# Mutations in a nanobody designed against a YlxR domain-containing protein

The target is a YlxR domain-containing protein from Pseudonocardiaceae.

Target sequence: MVRRRGSVFTHDGPVRTCIGCRARTSYAELLRVVAVDGTVIPDTRRRLPGRGAWLHPDPQCLRNAEKRRAFPRALRARGALDVEGVREHVERFGKTVAGSPRDRHEARKQVDPS

Starting nanobody, numbered sequentially along the chain: QVQLQESGGGLVQPGGSLRLSCAASGSIRYIYIMGWYRQVPGKERELVATITASGRTKFADSARGRFTISRGNAKNTVYLQMNNLKPEDTAVYYCWSIDYHAEVEKTWGQGTQVTVSS

The predicted pose of the binder on its target:
């Protein structure tokens, strides 16, 4: 069986609840995140101080967590949090739905007559 | 490692305006948040304003209504527009950021002097 991503691991570590889908999962499968100054930061080394929350690093769980406003609740933050750093992390690791790269319709921003 | 360079400080009369700029360079992967602190000699640094990657802003009470903060298109530059400046705004202004490599630690610029005097 060829494994490319999500290698099969045997873990006896703690179980955590994903704030996106609410499933209880081995923490080895989850991304820890923390809130700093109104933004949510991925804690990939699981060493950052403060209250953390756990999320499957995939677009659907991120979308669900956003729709349910789970980040402020789980992180005990006052008001909305910026999750773009977590979104960048999720997109970079390739757990998104397989699809074409975004078509690039770049605005041409040069050719100034002088 | 991210490095920050401030510019735009100087001498201005009360009621005047200044625009501070801060550009990030070096090994940039992602900057989660940028902002400004200021320091009057003999006092602790104090927050002036912050802006997140999505553009959410926060201001200290002393700055609200007079200052605005924005990020450049690439999100690696931050600007502080300071209007209706008062002598109490005299300080060294420090740019700071939190980025992917520094985790939650702030990276600081060298500071730029703002002096409001007649």
């Amino acid at each position: 069986m060829v494994r490319r991503r999500g290698s099969v691991f045997t873990h006896d570590g703690p179980v955590r609840t994903c704030i996106g889908c609410r499933a209880r999962t081995s923490y080895a499968e989850l991304l820890r995140v923390v809130a700093v100054d109104g933004t949510v930061i991925p804690d990939t080394r699981r060493r950052l101080p403060g209250r953390g929350a756990w999320l499957h690093p995939d677009p659907q769980c991120l979308r669900n967590a956003e729709k349910r406003r789970a980040f402020p609740r789980a992180l005990r933050a006052r008001g909305a949090l910026d999750v773009e750093g977590v979104r960048e992390h999720v997109e970079r690791f390739g757990k998104t739905v397989a699809g074409s790269p975004r078509d690039r319709h770049e605005a041409r921003k040069q050719v100034d007559p002088s | 490692q991210v490095q920050l360079q401030e510019s735009g400080g100087g001498l201005v009369q009360p009621g005047g305006s200044l625009r501070l700029s801060c550009a990030a360079s070096g090994s940039i992967r992602y900057i989660y948040i940028m902002g400004w602190y200021r320091q009057v000699p003999g006092k602790e640094r104090e927050l002036v304003a912050t802006i997140t990657a999505s553009g959410r802003t926060k201001f200290a009470d002393s700055a609200r209504g007079r200052f605005t903060i924005s990020r450049g298109n690439a999100k690696n530059t931050v600007y502080l527009q300071m209007n209706n400046l008062k002598p109490e705004d005299t300080a060294v202004y420090y740019c700071w950021s939190i980025d992917y490599h520094a985790e939650v630690e702030k990276t600081w610029g060298q500071g730029t002097q703002v002096t409001v005097s007649s």

All structures and binding outcomes described here come from computation rather than experiment.

## Design 1: Y32K and I33P

Together, these CDR1 mutations are predicted to impair binding severely. In the starting nanobody, Tyr32 rests against the target's Ile41, Pro42 and Gly85, and Ile33 against its Asp37 and Thr39. The variant cannot be placed reliably. Lysine brings charge to a largely nonpolar patch and proline constrains the backbone, so either could be responsible.

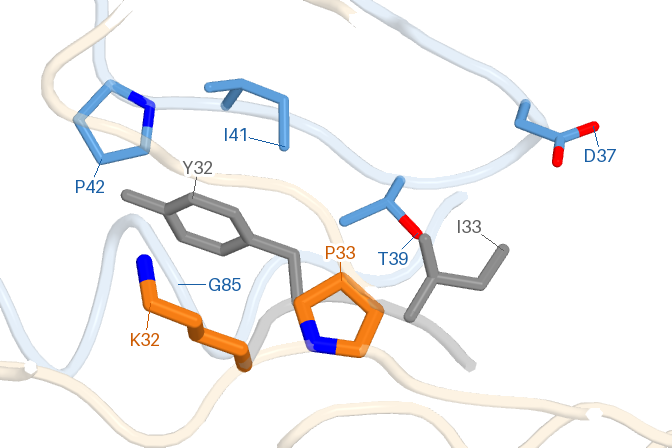
Y32K and I33P near target Asp37, Thr39, Ile41, Pro42 and Gly85, with old side chains gray, new ones orange and target residues blue. These views use one predicted model apiece and draw its polar contacts as dashes; some don't hold up in repeat predictions, and the text doesn't count them.

## Design 2: Y100L

Computed binding goes down with Y100L in CDR3. Tyr100 has no consistent target contact in the starting design, yet with leucine the pose becomes uncertain. The contacts do not explain this loss.

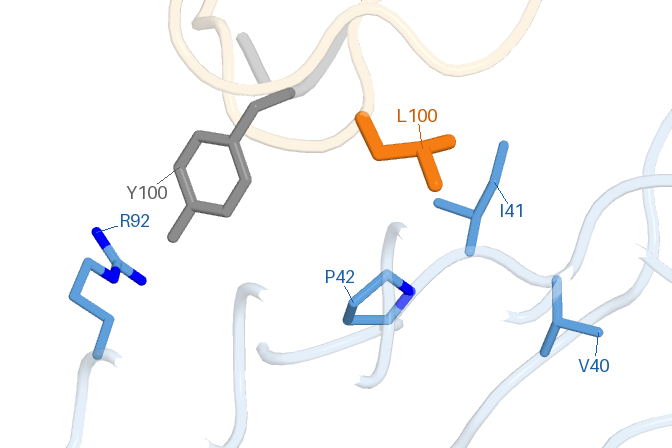
Y100L overlaid on the earlier pose, near target Val40, Ile41, Pro42 and Arg92.

## Design 3: R56N, A102D and E103G

The modelled interaction gets much stronger, and this design becomes the running best. In CDR2, Arg56 only grazes the target's Ala80, whereas Asn56 hydrogen-bonds to its Asp82. In CDR3, the salt bridge to target Arg45 passes from Glu103 to Asp102, replacing an alanine that has no regular partner. Gly103 merely brushes target Thr44 and Arg45.

The pose also shifts. Binder Tyr32 and Tyr100 reach target His89 and Ile98 meets target Val36, while Val104 leaves target Leu48. Glycine's flexibility may help the loop settle, but no single mutation can be credited.

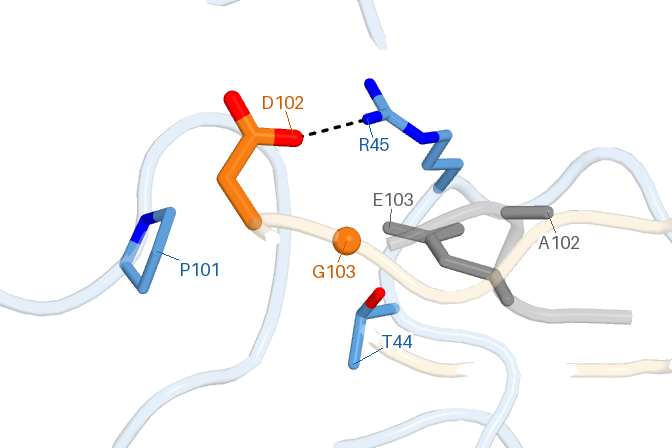
E103G and A102D near target Thr44, Arg45 and Pro101, with the old binder overlaid on the new pose.

## Design 4: T52N

T52N is predicted to improve binding and is carried forward. Thr52 in CDR2 simply leans on the target's Thr39. Asn52 keeps that contact and hydrogen-bonds to both Thr39 and Asp82, probably because its amide reaches further and can serve both partners. Binder Ile33 also moves from target Asp37 onto Val36, Thr39 and Ile41.

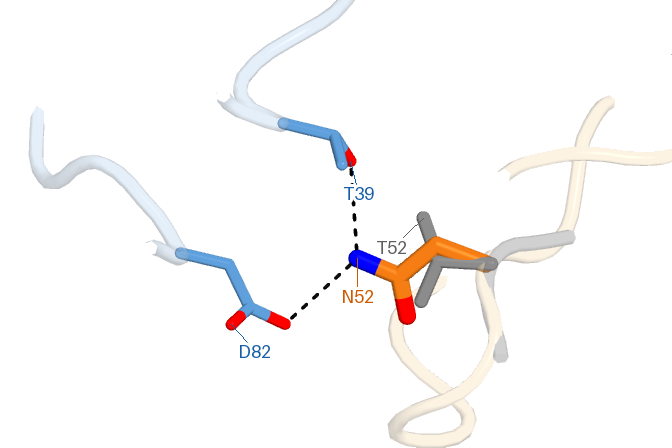
T52N with target Thr39 and Asp82.

## Design 5: T50Y

Predicted binding is essentially unchanged by T50Y, which is not kept. Thr50 in CDR2 hardly reaches the target's Asp37, while tyrosine hydrogen-bonds to it. Binder Ile98 meanwhile trades target Val36 for Ile41, and the added bond brings no evident net benefit.

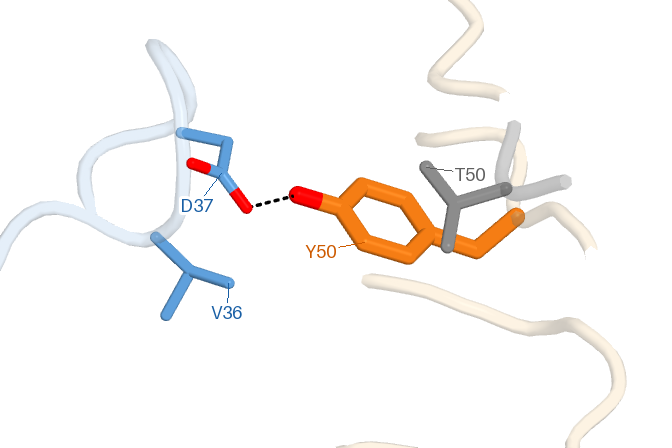
T50Y with target Val36 and Asp37.

## Design 6: Y30F and Y32W

The predicted effect of this pair is strongly negative. In the running best, Tyr30 lies against the target's Glu88, and Tyr32 against its Ile41, Pro42 and Gly85. Both replacements are aromatic, yet no dependable pose emerges. The missing hydroxyl at position 30 or the larger ring at 32 could be the cause.

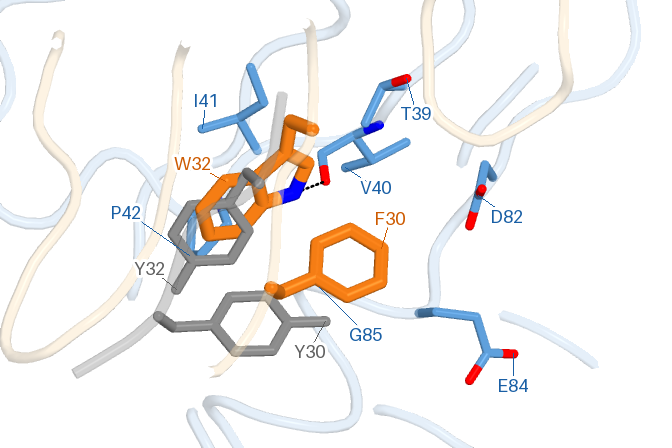
Y30F and Y32W near target Ile41, Pro42, Glu84 and Gly85.

## Design 7: G103D and V104P

Computed binding falls sharply with these mutations. Unlike glycine, Asp103 forms a salt bridge with the target's Arg45, but binder Glu105 loses its own bridge to that residue. Pro104 touches target Thr44 without keeping valine's backbone hydrogen bond to it, consistent with proline's lack of an amide hydrogen. Either change may disturb the loop's fit.

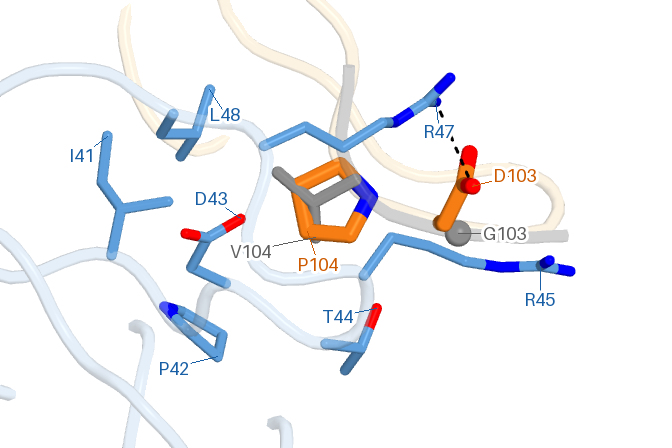
G103D and V104P along target Ile41 to Arg45, with Arg47 and Leu48.

## Design 8: D102S

D102S greatly weakens the modelled interaction. Asp102 only skims the target's Arg45 in the running best, and serine has no lasting contact. Further away, binder Asn56 loses its hydrogen bond to target Asp82 and Lys58 no longer rests on target Asp37, although CDR3 gains some contacts. A negative charge near Arg45 may help orient the nanobody even without a close salt bridge.

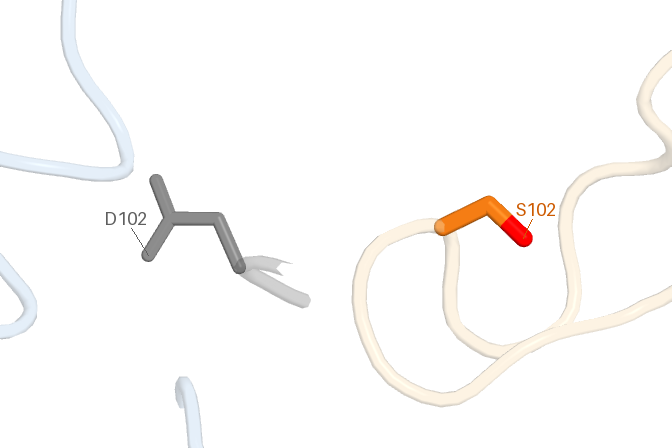
D102S with the old binder overlaid on the new pose and no target residue near enough to draw.

## Design 9: R29N and V104M

Predicted binding is greatly reduced by this pair. In the running best, Arg29 lies against the target's Phe93 and the Val104 backbone hydrogen-bonds to its Thr44. The variant's position is unresolved. Asparagine may be too short to reach the ring, or methionine may suit the loop less well than valine.

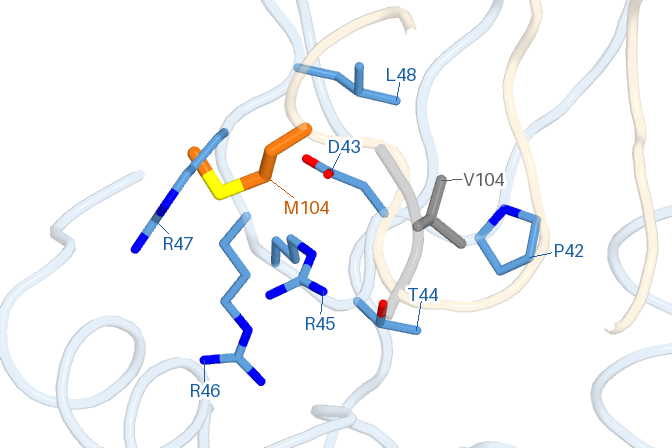
V104M overlaid on the earlier pose, beside target Pro42 to Leu48.

## Design 10: S54N, Y100L and G103K

These mutations are predicted to impair binding heavily. They replace Ser54, which hydrogen-bonds to the target's Asp82, Tyr100, which now rests on its Phe93, and Gly103, which sits close to its Arg45. No trustworthy pose results. Lysine could repel Arg45, but Y100L is already unfavorable alone in the starting design, so the cause remains open.

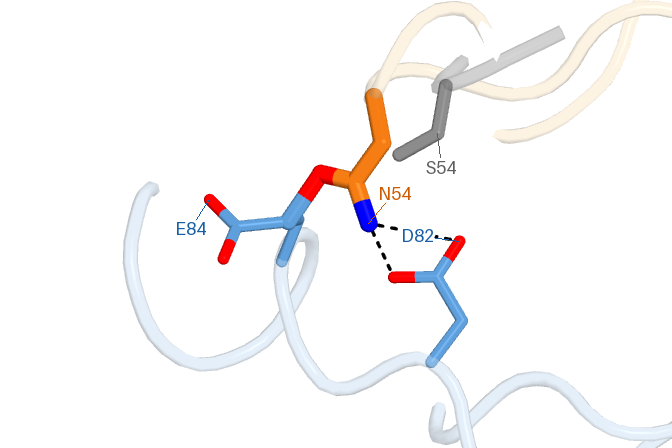
S54N with target Asp82 and Glu84.

## Design 11: K58R

Computed binding stays about level with K58R, and the running best retains lysine. Lys58 in CDR2 forms a salt bridge with the target's Asp37. Arginine stays against that residue but hydrogen-bonds to its backbone instead, while binder Trp96 gains contact with target Val36. Either long, basic side chain seems acceptable.

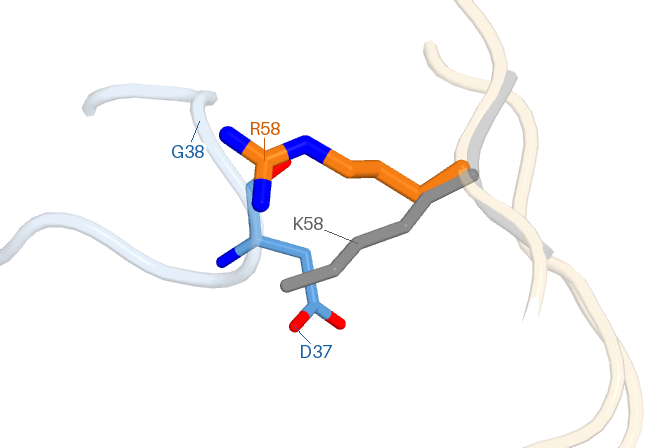
K58R with target Asp37 and Gly38.

## Design 12: V104W

V104W has a large negative predicted effect. Valine's backbone hydrogen bond to target Thr44 gives way to bonds with Asp43 and Arg45, and tryptophan spreads across Ile41, Asp43, Arg47 and Leu48. The pose shifts, however: binder Arg29 and Tyr100 leave target Phe93, and Asn56 loses its bond to target Asp82. The bulky ring appears to gain local contact at the expense of the wider interface.

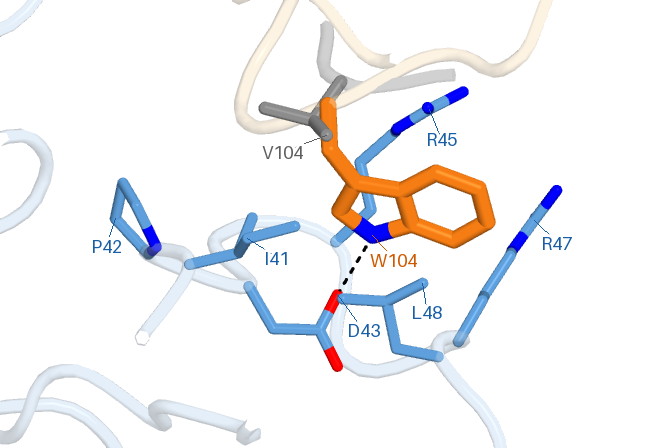
V104W near target Ile41, Asp43, Arg45, Arg47 and Leu48, with the old binder overlaid on the new pose.

## Design 13: R29S and D102R

The modelled interaction gets far weaker with this pair, and the complex has no well-defined arrangement. Serine lacks the long side chain that Arg29 lays against the target's Phe93, while Arg102 reverses the charge near its Arg45. The reversal is a plausible cause given D102S, but it is not tested alone.

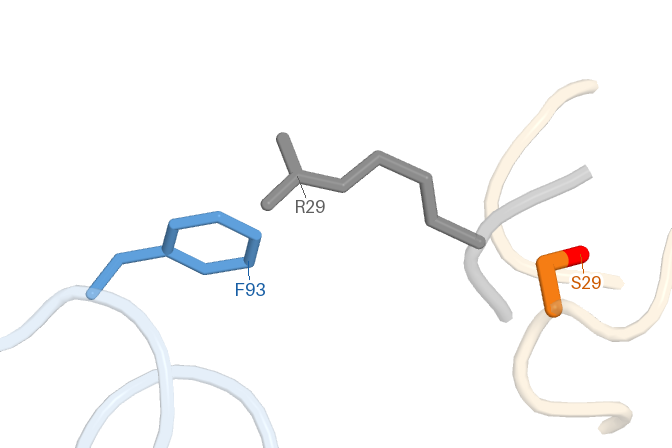
R29S with target Phe93.

## Design 14: Y30E

Computed binding drops steeply with Y30E. Tyr30 rests against the target's Glu88, whereas the glutamate variant cannot be positioned with confidence. Losing the ring and placing like charges together probably both contribute.

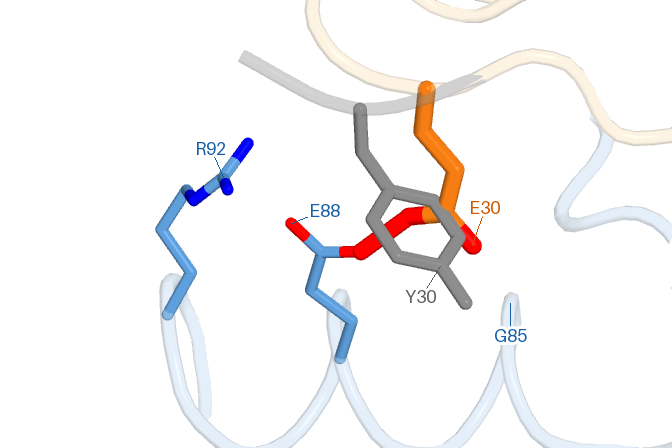
Y30E with target Gly85, Glu88 and Arg92.

## Design 15: N52S and G103D

Predicted binding is reduced by these mutations. Ser52 keeps the hydrogen bond to the target's Asp82 but loses asparagine's hold on Thr39. Asp103 adds a hydrogen bond to target Thr44 and a salt bridge to Arg45, both absent with glycine. The lost link to Thr39 fits the T52N result, although giving up glycine's flexibility may also matter.

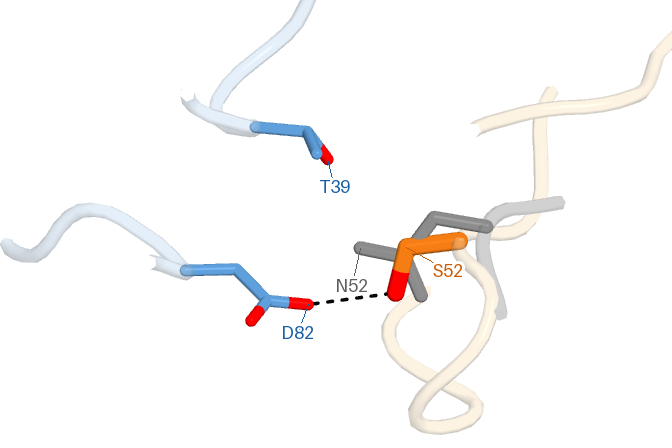
N52S with target Thr39 and Asp82.

## Design 16: D99F and K106E

This CDR3 pair is predicted to improve binding and gives a new running best. Neither aspartate nor phenylalanine at position 99 holds a target contact, and Glu106 touches target Leu48 more lightly than lysine does. The gains lie elsewhere: binder framework Tyr37 hydrogen-bonds to target Asp37, Trp96 meets target Val36, and Ile98 reaches target Leu48, while Ile33 loosens its contacts. This suggests an indirect effect through loop shape, which cannot be assigned to either mutation.

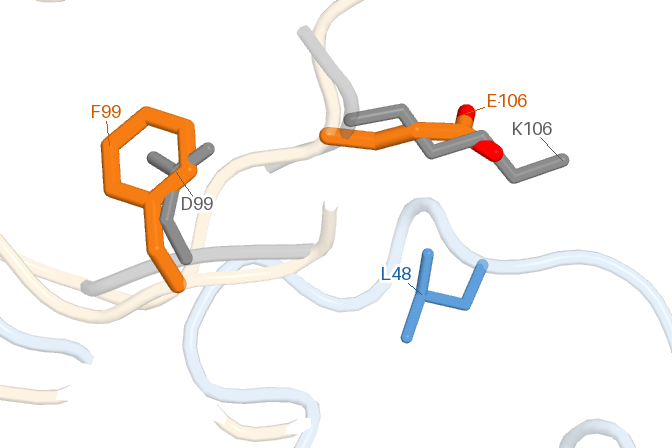
D99F and K106E with target Leu48.

## Design 17: I33H

Computed binding goes down with I33H, so isoleucine stays. Ile33 lightly touches the target's Val36, Asp37, Thr39 and Ile41, whereas histidine presses against and hydrogen-bonds to Thr39 and the Val36 backbone. In exchange, binder Tyr37 loses its bond to target Asp37, Asn52 sits less closely on Thr39, and Ile98 leaves Leu48. The ring may displace more useful contacts than it supplies.

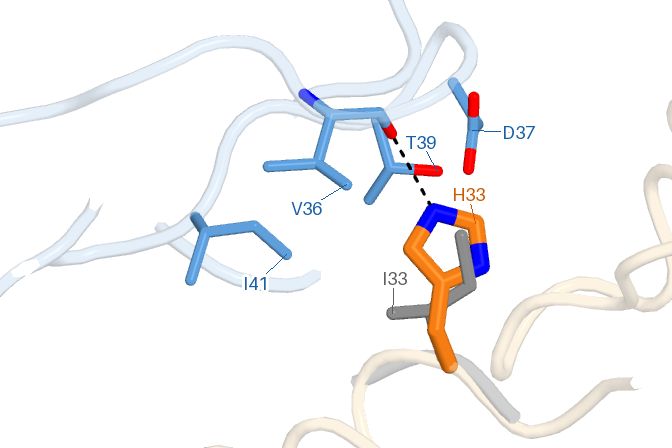
I33H with target Val36, Asp37, Thr39 and Ile41.

## The best design and what the predictions favor

Design 16 is the best overall, carrying T52N, R56N, D99F, A102D, E103G and K106E. Its interface is confidently modelled, and its predicted binding is far stronger than that of the starting nanobody.

Final sequence: QVQLQESGGGLVQPGGSLRLSCAASGSIRYIYIMGWYRQVPGKERELVATINASGNTKFADSARGRFTISRGNAKNTVYLQMNNLKPEDTAVYYCWSIFYHDGVEETWGQGTQVTVSS

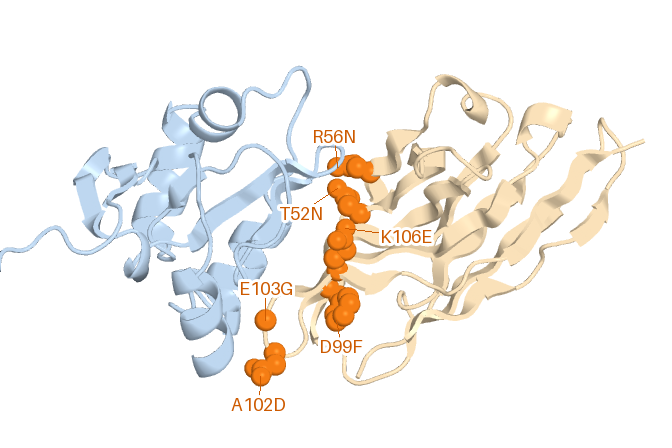
The final complex, with the target pale blue, the binder pale orange and side chains that differ from the start shown as orange spheres.

The predictions favor small, neutral hydrogen-bonding side chains around the target's Asp82, supplied by Asn52, Ser54 and Asn56, with Asn52 also reaching target Thr39. Near target Arg45 they favor acidic Asp102 and Glu105, with Gly103 and a compact Val104 between them and backbone hydrogen bonds to Thr44 and Arg45.

The target's nonpolar Val36, Ile41, Pro42 and Leu48 are covered by the aromatic and aliphatic side chains of Tyr32, Trp96, Ile98 and Val104. Tyr30 lies against target Glu88, and Arg29 and Tyr100 against target Phe93. Target Asp37 accepts a hydrogen bond from binder Tyr37 and tolerates lysine or arginine at position 58.

The predictions argue against an acid at binder position 30, histidine at 33, leucine at 100, loss of the acid at 102 and tryptophan at 104. On this target, an added hydrogen bond or salt bridge appears worthwhile only when the rest of the interface stays in place.